# Recognizing a Helix and Strand Surface on a Cytokinin-Activating Enzyme

The target is cytokinin riboside 5'-monophosphate phosphoribohydrolase from a Betaproteobacteria bacterium; the sequence shown may be one domain of it. Enzymes of this family release active cytokinins from their nucleotide precursors. The binder is a nanobody, a single antibody domain that reaches its target mainly through three loops, CDR1, CDR2 and CDR3. All structures here are computed models, and each verdict on binding is inferred from those models rather than measured. Residues are numbered sequentially along each chain.

Target sequence: MPVKTVTVFCGSRSGKNAQWVSVASACGRSLAAHGLALVYGGGCNGLMGAVARAAMESKGQATGVIPESLLAIEPAMQGLTELLVVDSMHTRKSIMAERADAFLVLPGGIGTYEEFFEMWTWNQIGLHDKPIVLLNAFDFYTPLLQFLRQSVDHGFLNPKHHDHLKVATTVDQAIDFLLHA

Starting nanobody sequence: QVQLVESGGGSVQAGGSLRLSCAASGSTSGIYLIGWFRQAPGKEREGVAALTRKKNKHYYADSVKGRFTVSLDNAKNTVYLQMNSLKPEDTALYYCAAEDLEPPGGYRLVLDQYWGQGTQVTVSA

Computed backbone of the complex, before any changes:
Amino acid sequence: MPVKTVTVFCGSRSGKNAQWVSVASACGRSLAAHGLALVYGGGCNGLMGAVARAAMESKGQATGVIPESLLAIEPAMQGLTELLVVDSMHTRKSIMAERADAFLVLPGGIGTYEEFFEMWTWNQIGLHDKPIVLLNAFDFYTPLLQFLRQSVDHGFLNPKHHDHLKVATTVDQAIDFLLHA
Amino acid sequence: QVQLVESGGGSVQAGGSLRLSCAASGSTSGIYLIGWFRQAPGKEREGVAALTRKKNKHYYADSVKGRFTVSLDNAKNTVYLQMNSLKPEDTALYYCAAEDLEPPGGYRLVLDQYWGQGTQVTVSA
């Protein structure tokens, strides 16, 4: 079944180098240019906001899933196709996963890693077969990938589940993985 | 269609208090989340305090916790912001904002967002 909707997990901060925002913006533009609808965490800040703004500026579709507590204190992101308000982080992740045909993971912090590992674990235990693409831009995830290979080598991570994860090094490669999944 | 009208702004010395009011009128039955944002000169608009009409949940920005209290009079469709221990950093144009949400079903869809014209609060040192 072709991928039509992509859930993006990424940082709520912009990072210390303009390259991170540039990569996130390129992802948003490319998703829109290829007719891929965006689902994301609904926030305005950091890489999260950059992806959504770029998608909308490129006339793409974007759905935000935002906790009530965040919407109460931050201005709503303008121009979204729809904005869904939830009462819990559990419900947020459940809706973001349900709406997705595939997952794209960009640089970020602990929340991004938590979301990535949860979707990967759900795949491992058979809750979904959706593609997971990790964008290793500028070697951001290289240390993590080395650690994960160690887990395979020592018998804690089955090679079959490790191979489900698609690793891209450029935006174009990431989008190619999503389009040909 | 909802109209929000703020009042109660003014000038006060540091340590003082002000109470802002926001009267909501029009088709208000769908308003779920209502509260206050502020914008200082040269800065981005930021959330201050908000509440849910039905669940009576209150949210506060860290910078105002313990000093500001948001409350609601449902009969008058009026939300209040009690501001105590005011600081020069609280100087801003204060806006009332409301979110019209589709009824619950595991999540709520934002239908419309409404903003008032703002009321100025100035806190002198």
């Amino acid at each position: 079944m072709p991928v039509k909707t992509v859930t993006v997990f990424c940082g709520s901060r912009s990072g210390k180098n303009a390259q991170w925002v540039s990569v996130a913006s390129a992802c948003g533009r490319s998703l829109a240019a290829h007719g891929l609808a965006l689902v994301y965490g609904g926030g305005c800040n950091g890489l999260m906001g950059a992806v959504a703004r770029a998608a909308m500026e490129s006339k793409g579709q974007a759905t935000g899933v935002i906790p009530e507590s965040l919407l109460a204190i931050e201005p709503a992101m303008q121009g979204l196709t729809e904005l869904l308000v939830v009462d819990s982080m559990h419900t947020r992740k459940s809706i973001m996963a349900e709406r997705a045909d595939a997952f794209l993971v960009l640089p970020g912090g602990i929340g991004t890693y938590e979301e990535f590992f949860e979707m990967w674990t759900w795949n491992q235990i058979g809750l979904h077969d959706k593609p997971i693409v990790l964008l290793n831009a500028f070697d951001f995830y290289t240390p993590l990938l080395q650690f994960l290979r160690q887990s395979v080598d020592h018998g804690f991570l089955n090679p079959k589940h490790h191979d489900h994860l698609k690793v891209a090094t450029t935006v174009d490669q990431a989008i190619d993985f999503l389009l040909h999944a | 269609q909802v109209q929000l009208v703020e009042s109660g702004g003014g000038s006060v010395q540091a340590g003082g208090s002000l109470r802002l009011s926001c009267a909501a009128s029009g088709s208000t039955s769908g308003i779920y989340l209502i509260g206050w944002f502020r914008q200082a000169p040269g800065k981005e608009r930021e959330g201050v305090a908000a509440l849910t009409r039905k669940k009576n949940k209150h949210y506060y920005a860290d910078s105002v916790k313990g000093r500001f209290t948001v409350s609601l009079d449902n009969a008058k469709n009026t939300v209040y912001l009690q501001m105590n221990s005011l600081k020069p950093e609280d100087t801003a144009l204060y806006y009332c904002a409301a979110e019209d949400l589709e009824p619950p079903g595991g999540y709520r869809l934002v239908l419309d967002q409404y903003w008032g014209q703002g009321t100025q609060v100035t806190v002198s040192a």

## The site and the starting interface

The target's site combines three elements. One helix offers Glu68, Ser69, Leu71, Ala72 and Ile73, and leads into a loop with Glu74, Pro75, Ala76 and Gln78. A strand runs through Glu82, Leu83, Leu84, Val85 and Val86 to the acidic loop residue Asp87. A second helix contributes Thr91, Ile95 and Arg99. The surface is therefore largely greasy, with acidic spots at Glu68, Glu74, Glu82 and Asp87.

In the starting model, the nanobody's Tyr32 (CDR1) and Tyr59 (CDR2) both hydrogen-bond to target Glu68. Leu33 and Ala50 pack against the first helix. In CDR3, the backbones of Arg108 and Val110 pair with those of target Val85 and Leu83, while Tyr107 reaches Leu84, Ile95 and Arg99.

## Arg108 to Leu with Leu109 to Arg

This mutant swaps two neighbors in CDR3, exchanging a charged and a greasy side chain. The pair is predicted to be deleterious, and the starting design remains the best design so far. Originally, Arg108 makes a backbone hydrogen bond with target Val85, and Leu109 packs against target Glu82. The mutant's placement is too uncertain to read new contacts from, so the model does not show which change does the harm.

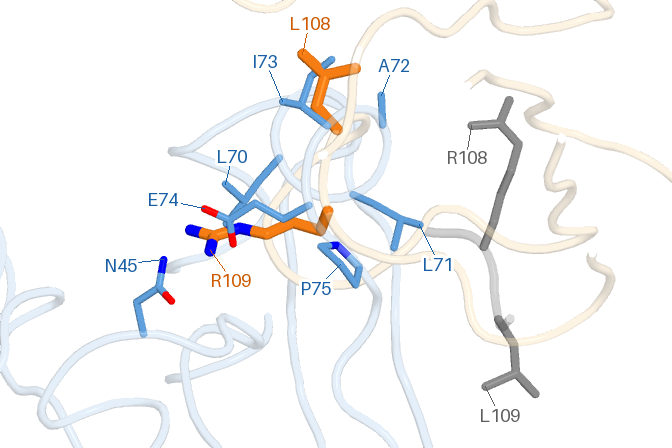
Arg108 to Leu and Leu109 to Arg, laid onto the earlier design's pose, with the old side chains gray, the new ones orange and target residues including Leu71, Ala72 and Glu74 blue. Only one of the repeated predictions is pictured each time, with dashes for its possible hydrogen bonds; only those that persist from model to model count as bonds in the text.

## Tyr59 to His with Gly106 to Asp

Here a CDR2 tyrosine becomes a smaller, polar aromatic residue, and a CDR3 glycine gains an acidic side chain. Together the changes are predicted to be neutral, and neither is kept. His59 retains the hydrogen bond to target Glu68 and the packing on Ser69 and Ala72, but no longer packs on Glu68. Asp106, like Gly106, makes only slight contact with the second helix. Elsewhere, Gln113 loses its hydrogen bond to target Gln78. The largely preserved contacts of His59 may explain the small net effect.

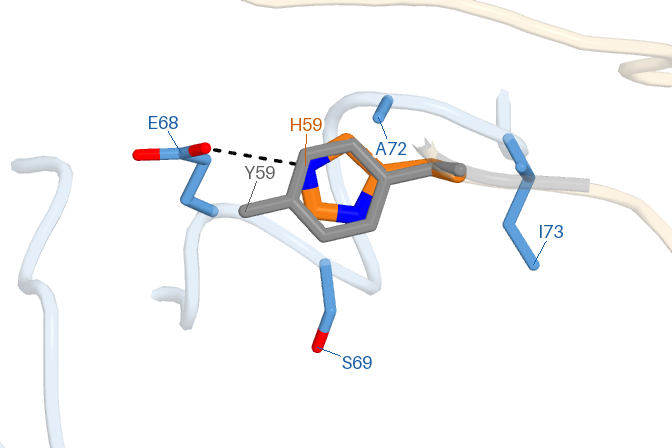
Tyr59 to His, beside target residues Glu68, Ser69, Ala72 and Ile73.

## Ala50 to Ile

Ala50 is a small CDR2 residue facing the first helix, and this change gives it a much bulkier greasy side chain. The mutant is predicted to be deleterious and is set aside. Ala50 packs on target Ala72; for Ile50 the model gives no placement firm enough to interpret. A plausible reason is size, since the extra bulk may not fit where alanine sits.

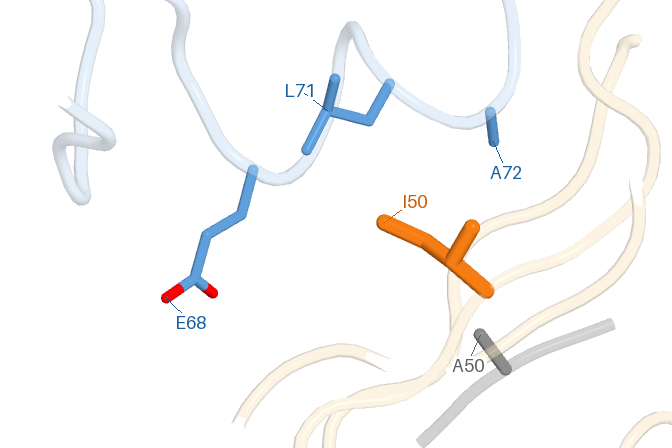
Ala50 to Ile, near target residues Glu68, Leu71 and Ala72.

## Glu99 to Tyr

At the start of CDR3, an acidic side chain gives way to a large aromatic one. This change is predicted to be beneficial, and the mutant becomes the best design so far. Glu99 packs on target Leu71, a poor partner for a charge. Tyr99 keeps that contact and adds Ala76, which suggests that an aromatic surface suits this greasy patch better. The gain comes even though Tyr107 loses its hydrogen bond to the target's Arg99.

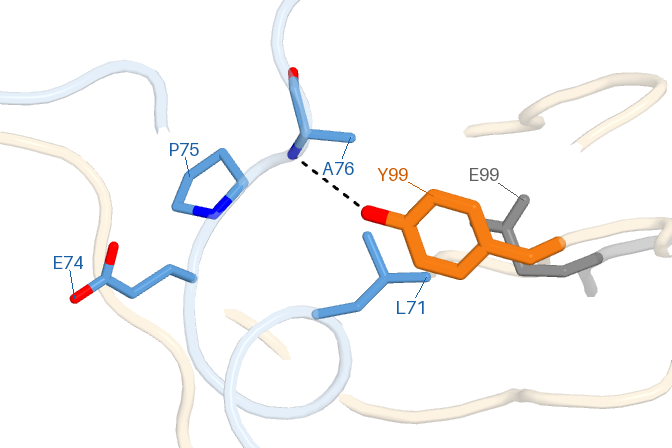
Glu99 to Tyr, with target residues Leu71, Glu74, Pro75 and Ala76.

## Tyr32 to Leu with Tyr59 to Leu

Both tyrosines that bond to target Glu68 now become leucine, which is greasy and cannot hydrogen-bond through its side chain. The double mutant is predicted to be deleterious, so Tyr32 and Tyr59 stay. Leu32 has no lasting contact with the target, and Leu59 packs only on Ser69 and Ala72. Both hydrogen bonds to Glu68 disappear.

The rest of the interface shifts too. The nanobody's Glu44 and Arg45 gain contacts around target Asn45 and Gly46, while Leu33, Phe37 and Gln113 each lose one. Losing the polar partners of Glu68 probably matters, but the two changes cannot be separated.

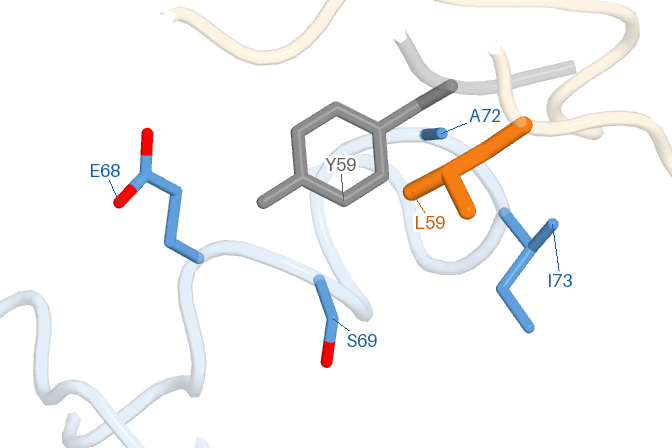
Tyr59 to Leu, beside target residues Glu68, Ser69, Ala72 and Ile73.

## Lys57 to Arg with Gly106 to Asn

In CDR2, one positive side chain replaces another; in CDR3, glycine gains a polar amide. The combination is predicted to be beneficial, and both changes carry forward. Lys57 only grazes target Glu68, whereas Arg57 forms a salt bridge with it. Asn106 touches Val86, Thr91 and Ile95 as lightly as glycine does. Tyr107 regains its hydrogen bond to the target's Arg99, while Tyr32 keeps its bond to Glu68 but loses its packing there. The new salt bridge is the likeliest source of the gain, though no mutant tests either change alone.

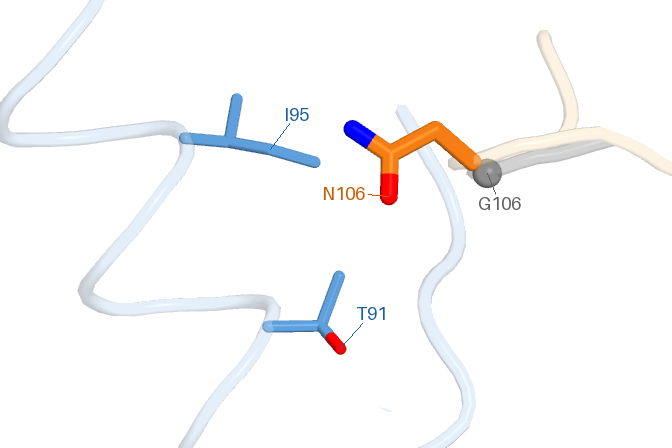
Gly106 to Asn, near target residues Thr91 and Ile95.

## Tyr32 to Phe

This change in CDR1 removes a single hydroxyl group and keeps the aromatic ring. The mutant is predicted to be deleterious, and Tyr32 remains. Tyr32 hydrogen-bonds to target Glu68; Phe32 packs on the same residue without that bond. Leu101 also gains packing on target Val85, which does not make up the difference. The result suggests that the acidic Glu68 favors a polar partner over a purely greasy one.

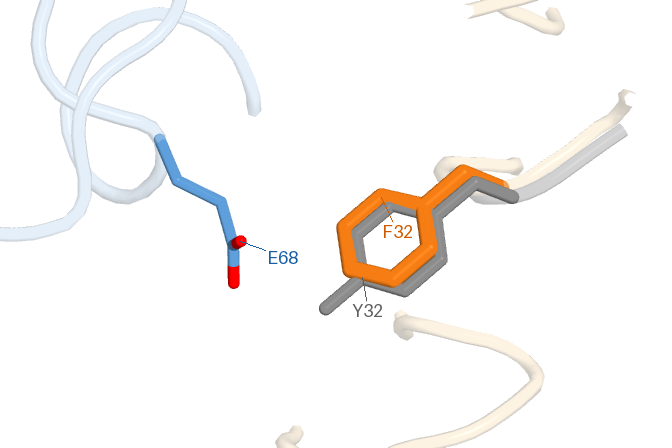
Tyr32 to Phe, facing target residue Glu68.

## Arg108 to Tyr

At the CDR3 position beside the target strand, a long positive side chain becomes an aromatic, uncharged one. The outcome is predicted to be deleterious, and arginine is retained. The backbone hydrogen bond with target Val85 survives, and Lys55 even gains a salt bridge with Asp87. The listed contacts therefore don't account for the loss; the missing positive charge, near an acidic stretch of the target, is one possibility.

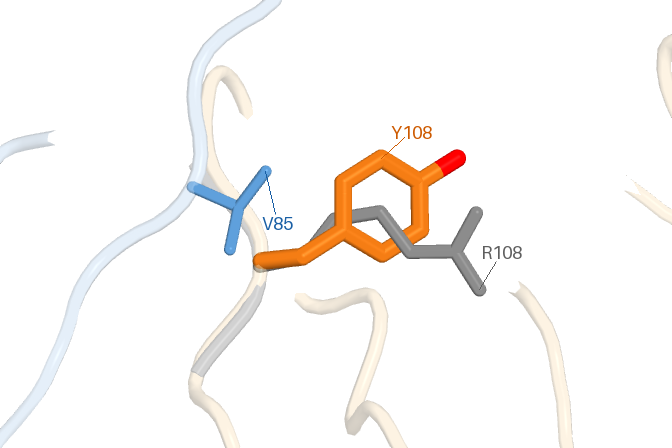
Arg108 to Tyr, next to target residue Val85.

## Val110 to Leu

Two positions further along CDR3, one greasy side chain replaces a slightly smaller one. The change is predicted to be neutral and is not adopted. Leu110 repeats both contacts of Val110 with target Leu83, the backbone hydrogen bond and the packing. Around it, Tyr32 packs on Glu68 and Leu101 on Val85, while Tyr99 loses Ala76. Similar chemistry at 110 gives a similar result.

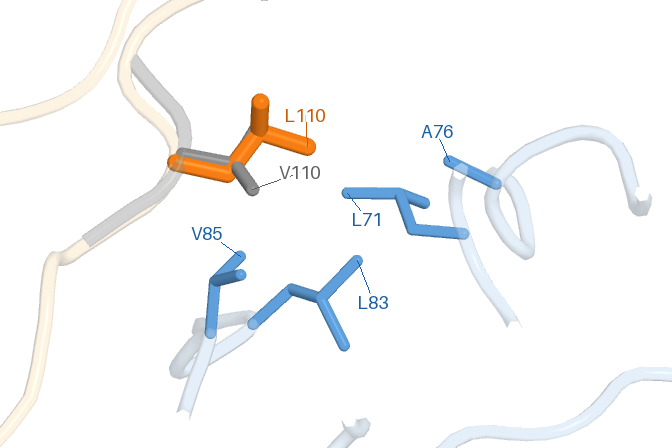
Val110 to Leu, among target residues Leu71, Ala76, Leu83 and Val85.

## Tyr99 to Val

This mutant revisits position 99, replacing the aromatic tyrosine with a small greasy residue. It is predicted to be deleterious, so Tyr99 stays in the best design so far. Val99 still packs on target Leu71 but no longer reaches Ala76. New packing by Tyr32 and Thr52 on Glu68, and by Phe37 on Ile73, does not rescue it. Greasiness alone seems insufficient here; the size of the aromatic side chain probably counts as well.

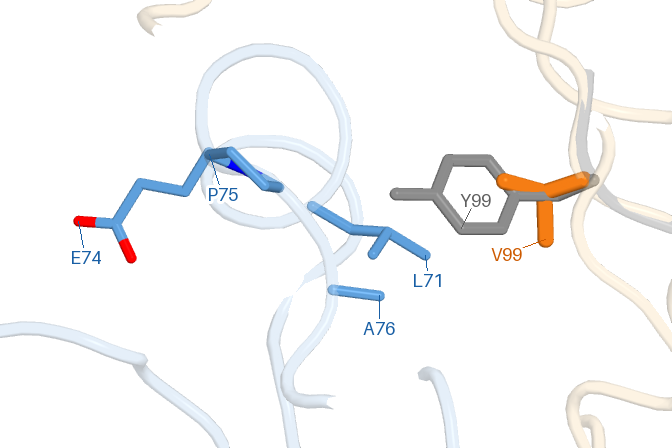
Tyr99 to Val, beside target residues Leu71, Glu74, Pro75 and Ala76.

## Leu33 to Val

In CDR1, leucine is shortened to valine, with its greasy character intact. The mutant is predicted to be deleterious, and Leu33 is kept. Leu33 packs on both Leu71 and Ala72 of the target's first helix, while Val33 holds only Ala72. Thr52 gains packing on Glu68. The smaller side chain likely fills this part of the interface less well.

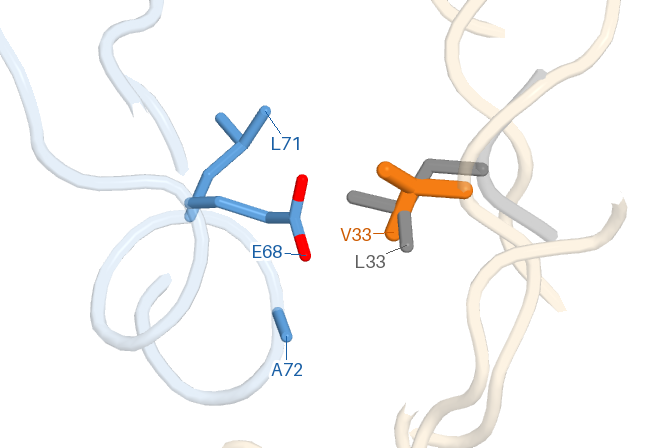
Leu33 to Val, near target residues Glu68, Leu71 and Ala72.

## Thr52 to Ile

Thr52, in CDR2, lies close to target Glu68; the change trades its small polar side chain for a larger greasy one. This is predicted to be deleterious, and threonine remains. The contacts alone suggest the opposite: Ile52 packs on Glu68, where Thr52 has only a slight touch, and Tyr32, Arg45 and Leu101 gain packing too. One reading is that a greasy side chain is a poor match for an acidic residue, however close the two sit.

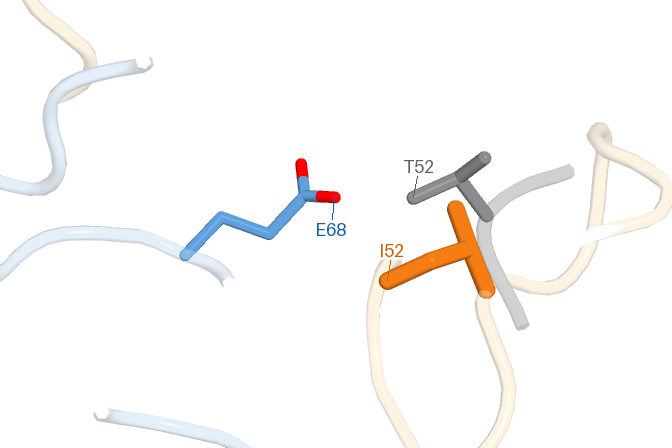
Thr52 to Ile, against target residue Glu68.

## Arg108 to His

Position 108 now receives a shorter ring that is at most partly charged. The mutant is predicted to be deleterious, leaving Arg108 in place. Again the backbone hydrogen bond with target Val85 persists, and Tyr32 gains packing on Glu68. No lost contact explains the result, although it fits a preference for arginine's full positive charge.

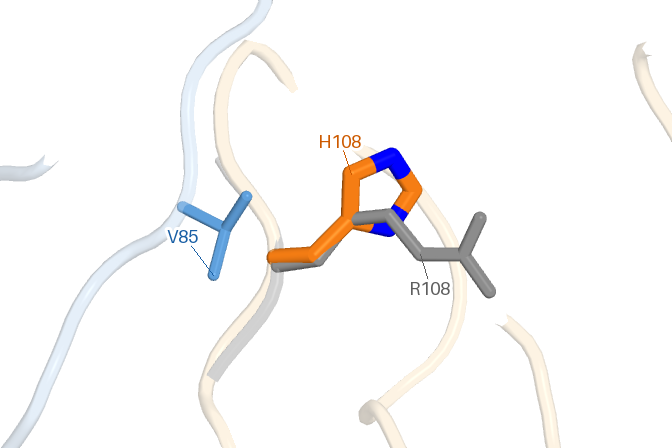
Arg108 to His, next to target residue Val85.

## Arg108 to Glu

The same position takes an acidic side chain, reversing its charge. This too is predicted to be deleterious, and Arg108 stays. The backbone hydrogen bond with Val85 holds, Thr52 packs on Glu68, and Lys55 forms a salt bridge with Asp87. The contacts do not reveal the cost, but a negative charge near the target's acidic residues is plausibly unfavorable.

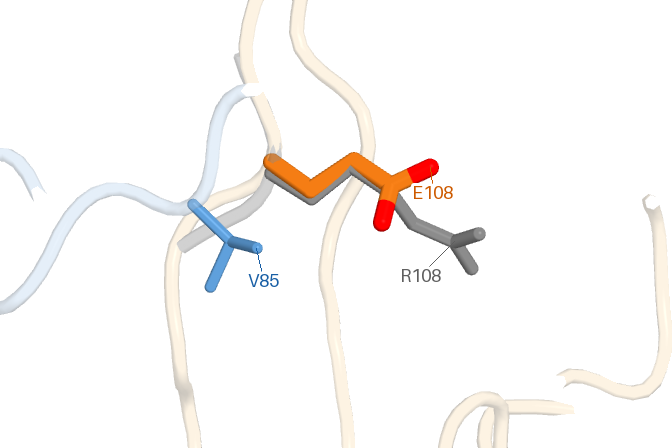
Arg108 to Glu, next to target residue Val85.

## Pro103 to Arg

Pro103 sits in CDR3 without steady contact with the target, and the change gives it a long, positive side chain. The mutant is predicted to be beneficial and becomes the best design so far. Arg103 comes only lightly into contact with target Asp87, while Tyr32 and Thr52 both gain packing on Glu68. Opposite charges at 103 and Asp87 may help, though so slight a contact leaves this uncertain.

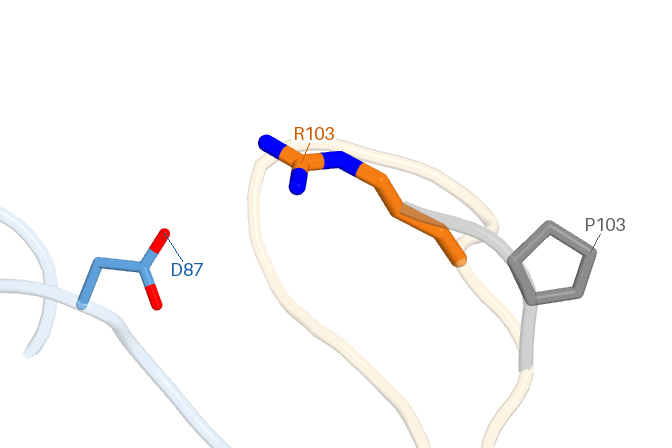
Pro103 to Arg, near target residue Asp87.

## Lys54 to Glu with Leu109 to Val

One change reverses a charge in CDR2, and the other trims a greasy CDR3 side chain. The pair is predicted to be neutral and is not carried forward. Neither Lys54 nor Glu54 has steady contact with the target. Val109 packs on target Leu84 instead of Glu82, and Thr52 loses its packing on Glu68. Exchanging one strand contact for another is consistent with little overall change.

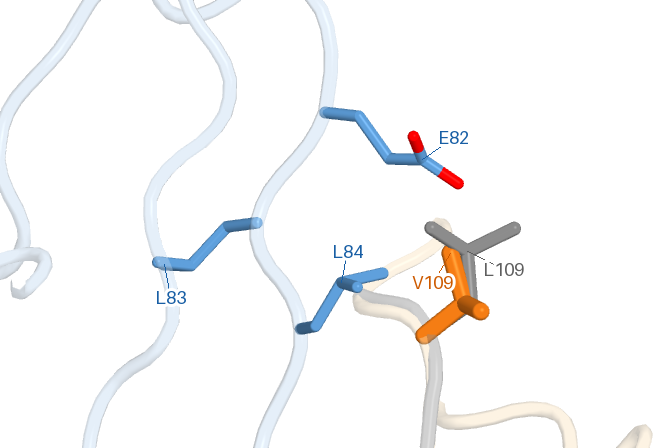
Leu109 to Val, beside target residues Glu82, Leu83 and Leu84.

## The overall best design

The overall best is the Pro103 to Arg mutant, which also carries Glu99 to Tyr, Lys57 to Arg and Gly106 to Asn. It is predicted to be far better than the starting design, with a confidently modelled interface. Arg57 now bridges both Glu68 and Asp87 of the target, Arg108 adds a salt bridge with Asp87 to its backbone bond, and Asn106 packs on Thr91.

Final nanobody sequence: QVQLVESGGGSVQAGGSLRLSCAASGSTSGIYLIGWFRQAPGKEREGVAALTRKKNRHYYADSVKGRFTVSLDNAKNTVYLQMNSLKPEDTALYYCAAYDLERPGNYRLVLDQYWGQGTQVTVSA

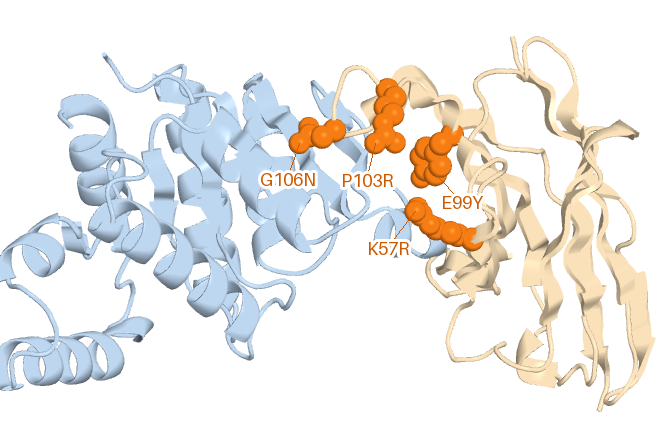
The whole final complex, with the target pale blue, the nanobody pale orange and the changed side chains, Tyr99, Arg57, Asn106 and Arg103, as orange spheres.

## What this target wants from a binder

The predictions favor matching each side chain to its patch. Around target Glu68, they favor polar or positive partners: tyrosine at 32, threonine at 52 and, probably, arginine at 57. Tyrosine also serves at 59, where histidine appears tolerable, though it was tested only alongside another change.

Against the greasy surface of Leu71, Ala72 and Ala76, fit matters as much as greasiness. The predictions favor leucine over valine at 33, alanine over isoleucine at 50, and tyrosine over glutamate or valine at 99.

Along the strand, position 110 accepts valine or leucine, and 109 seems to accept either as well, although valine there came with a second change. Arginine at 108 is preferred to every replacement tried, even when the backbone bond is kept. Near Asp87, positive charge looks useful, including at 103.

What to avoid follows from the same pattern: greasy side chains facing Glu68, added bulk at 50, trimmed side chains at 33 and 99, and loss of arginine at 108. The separate contribution of asparagine at 106 remains unknown.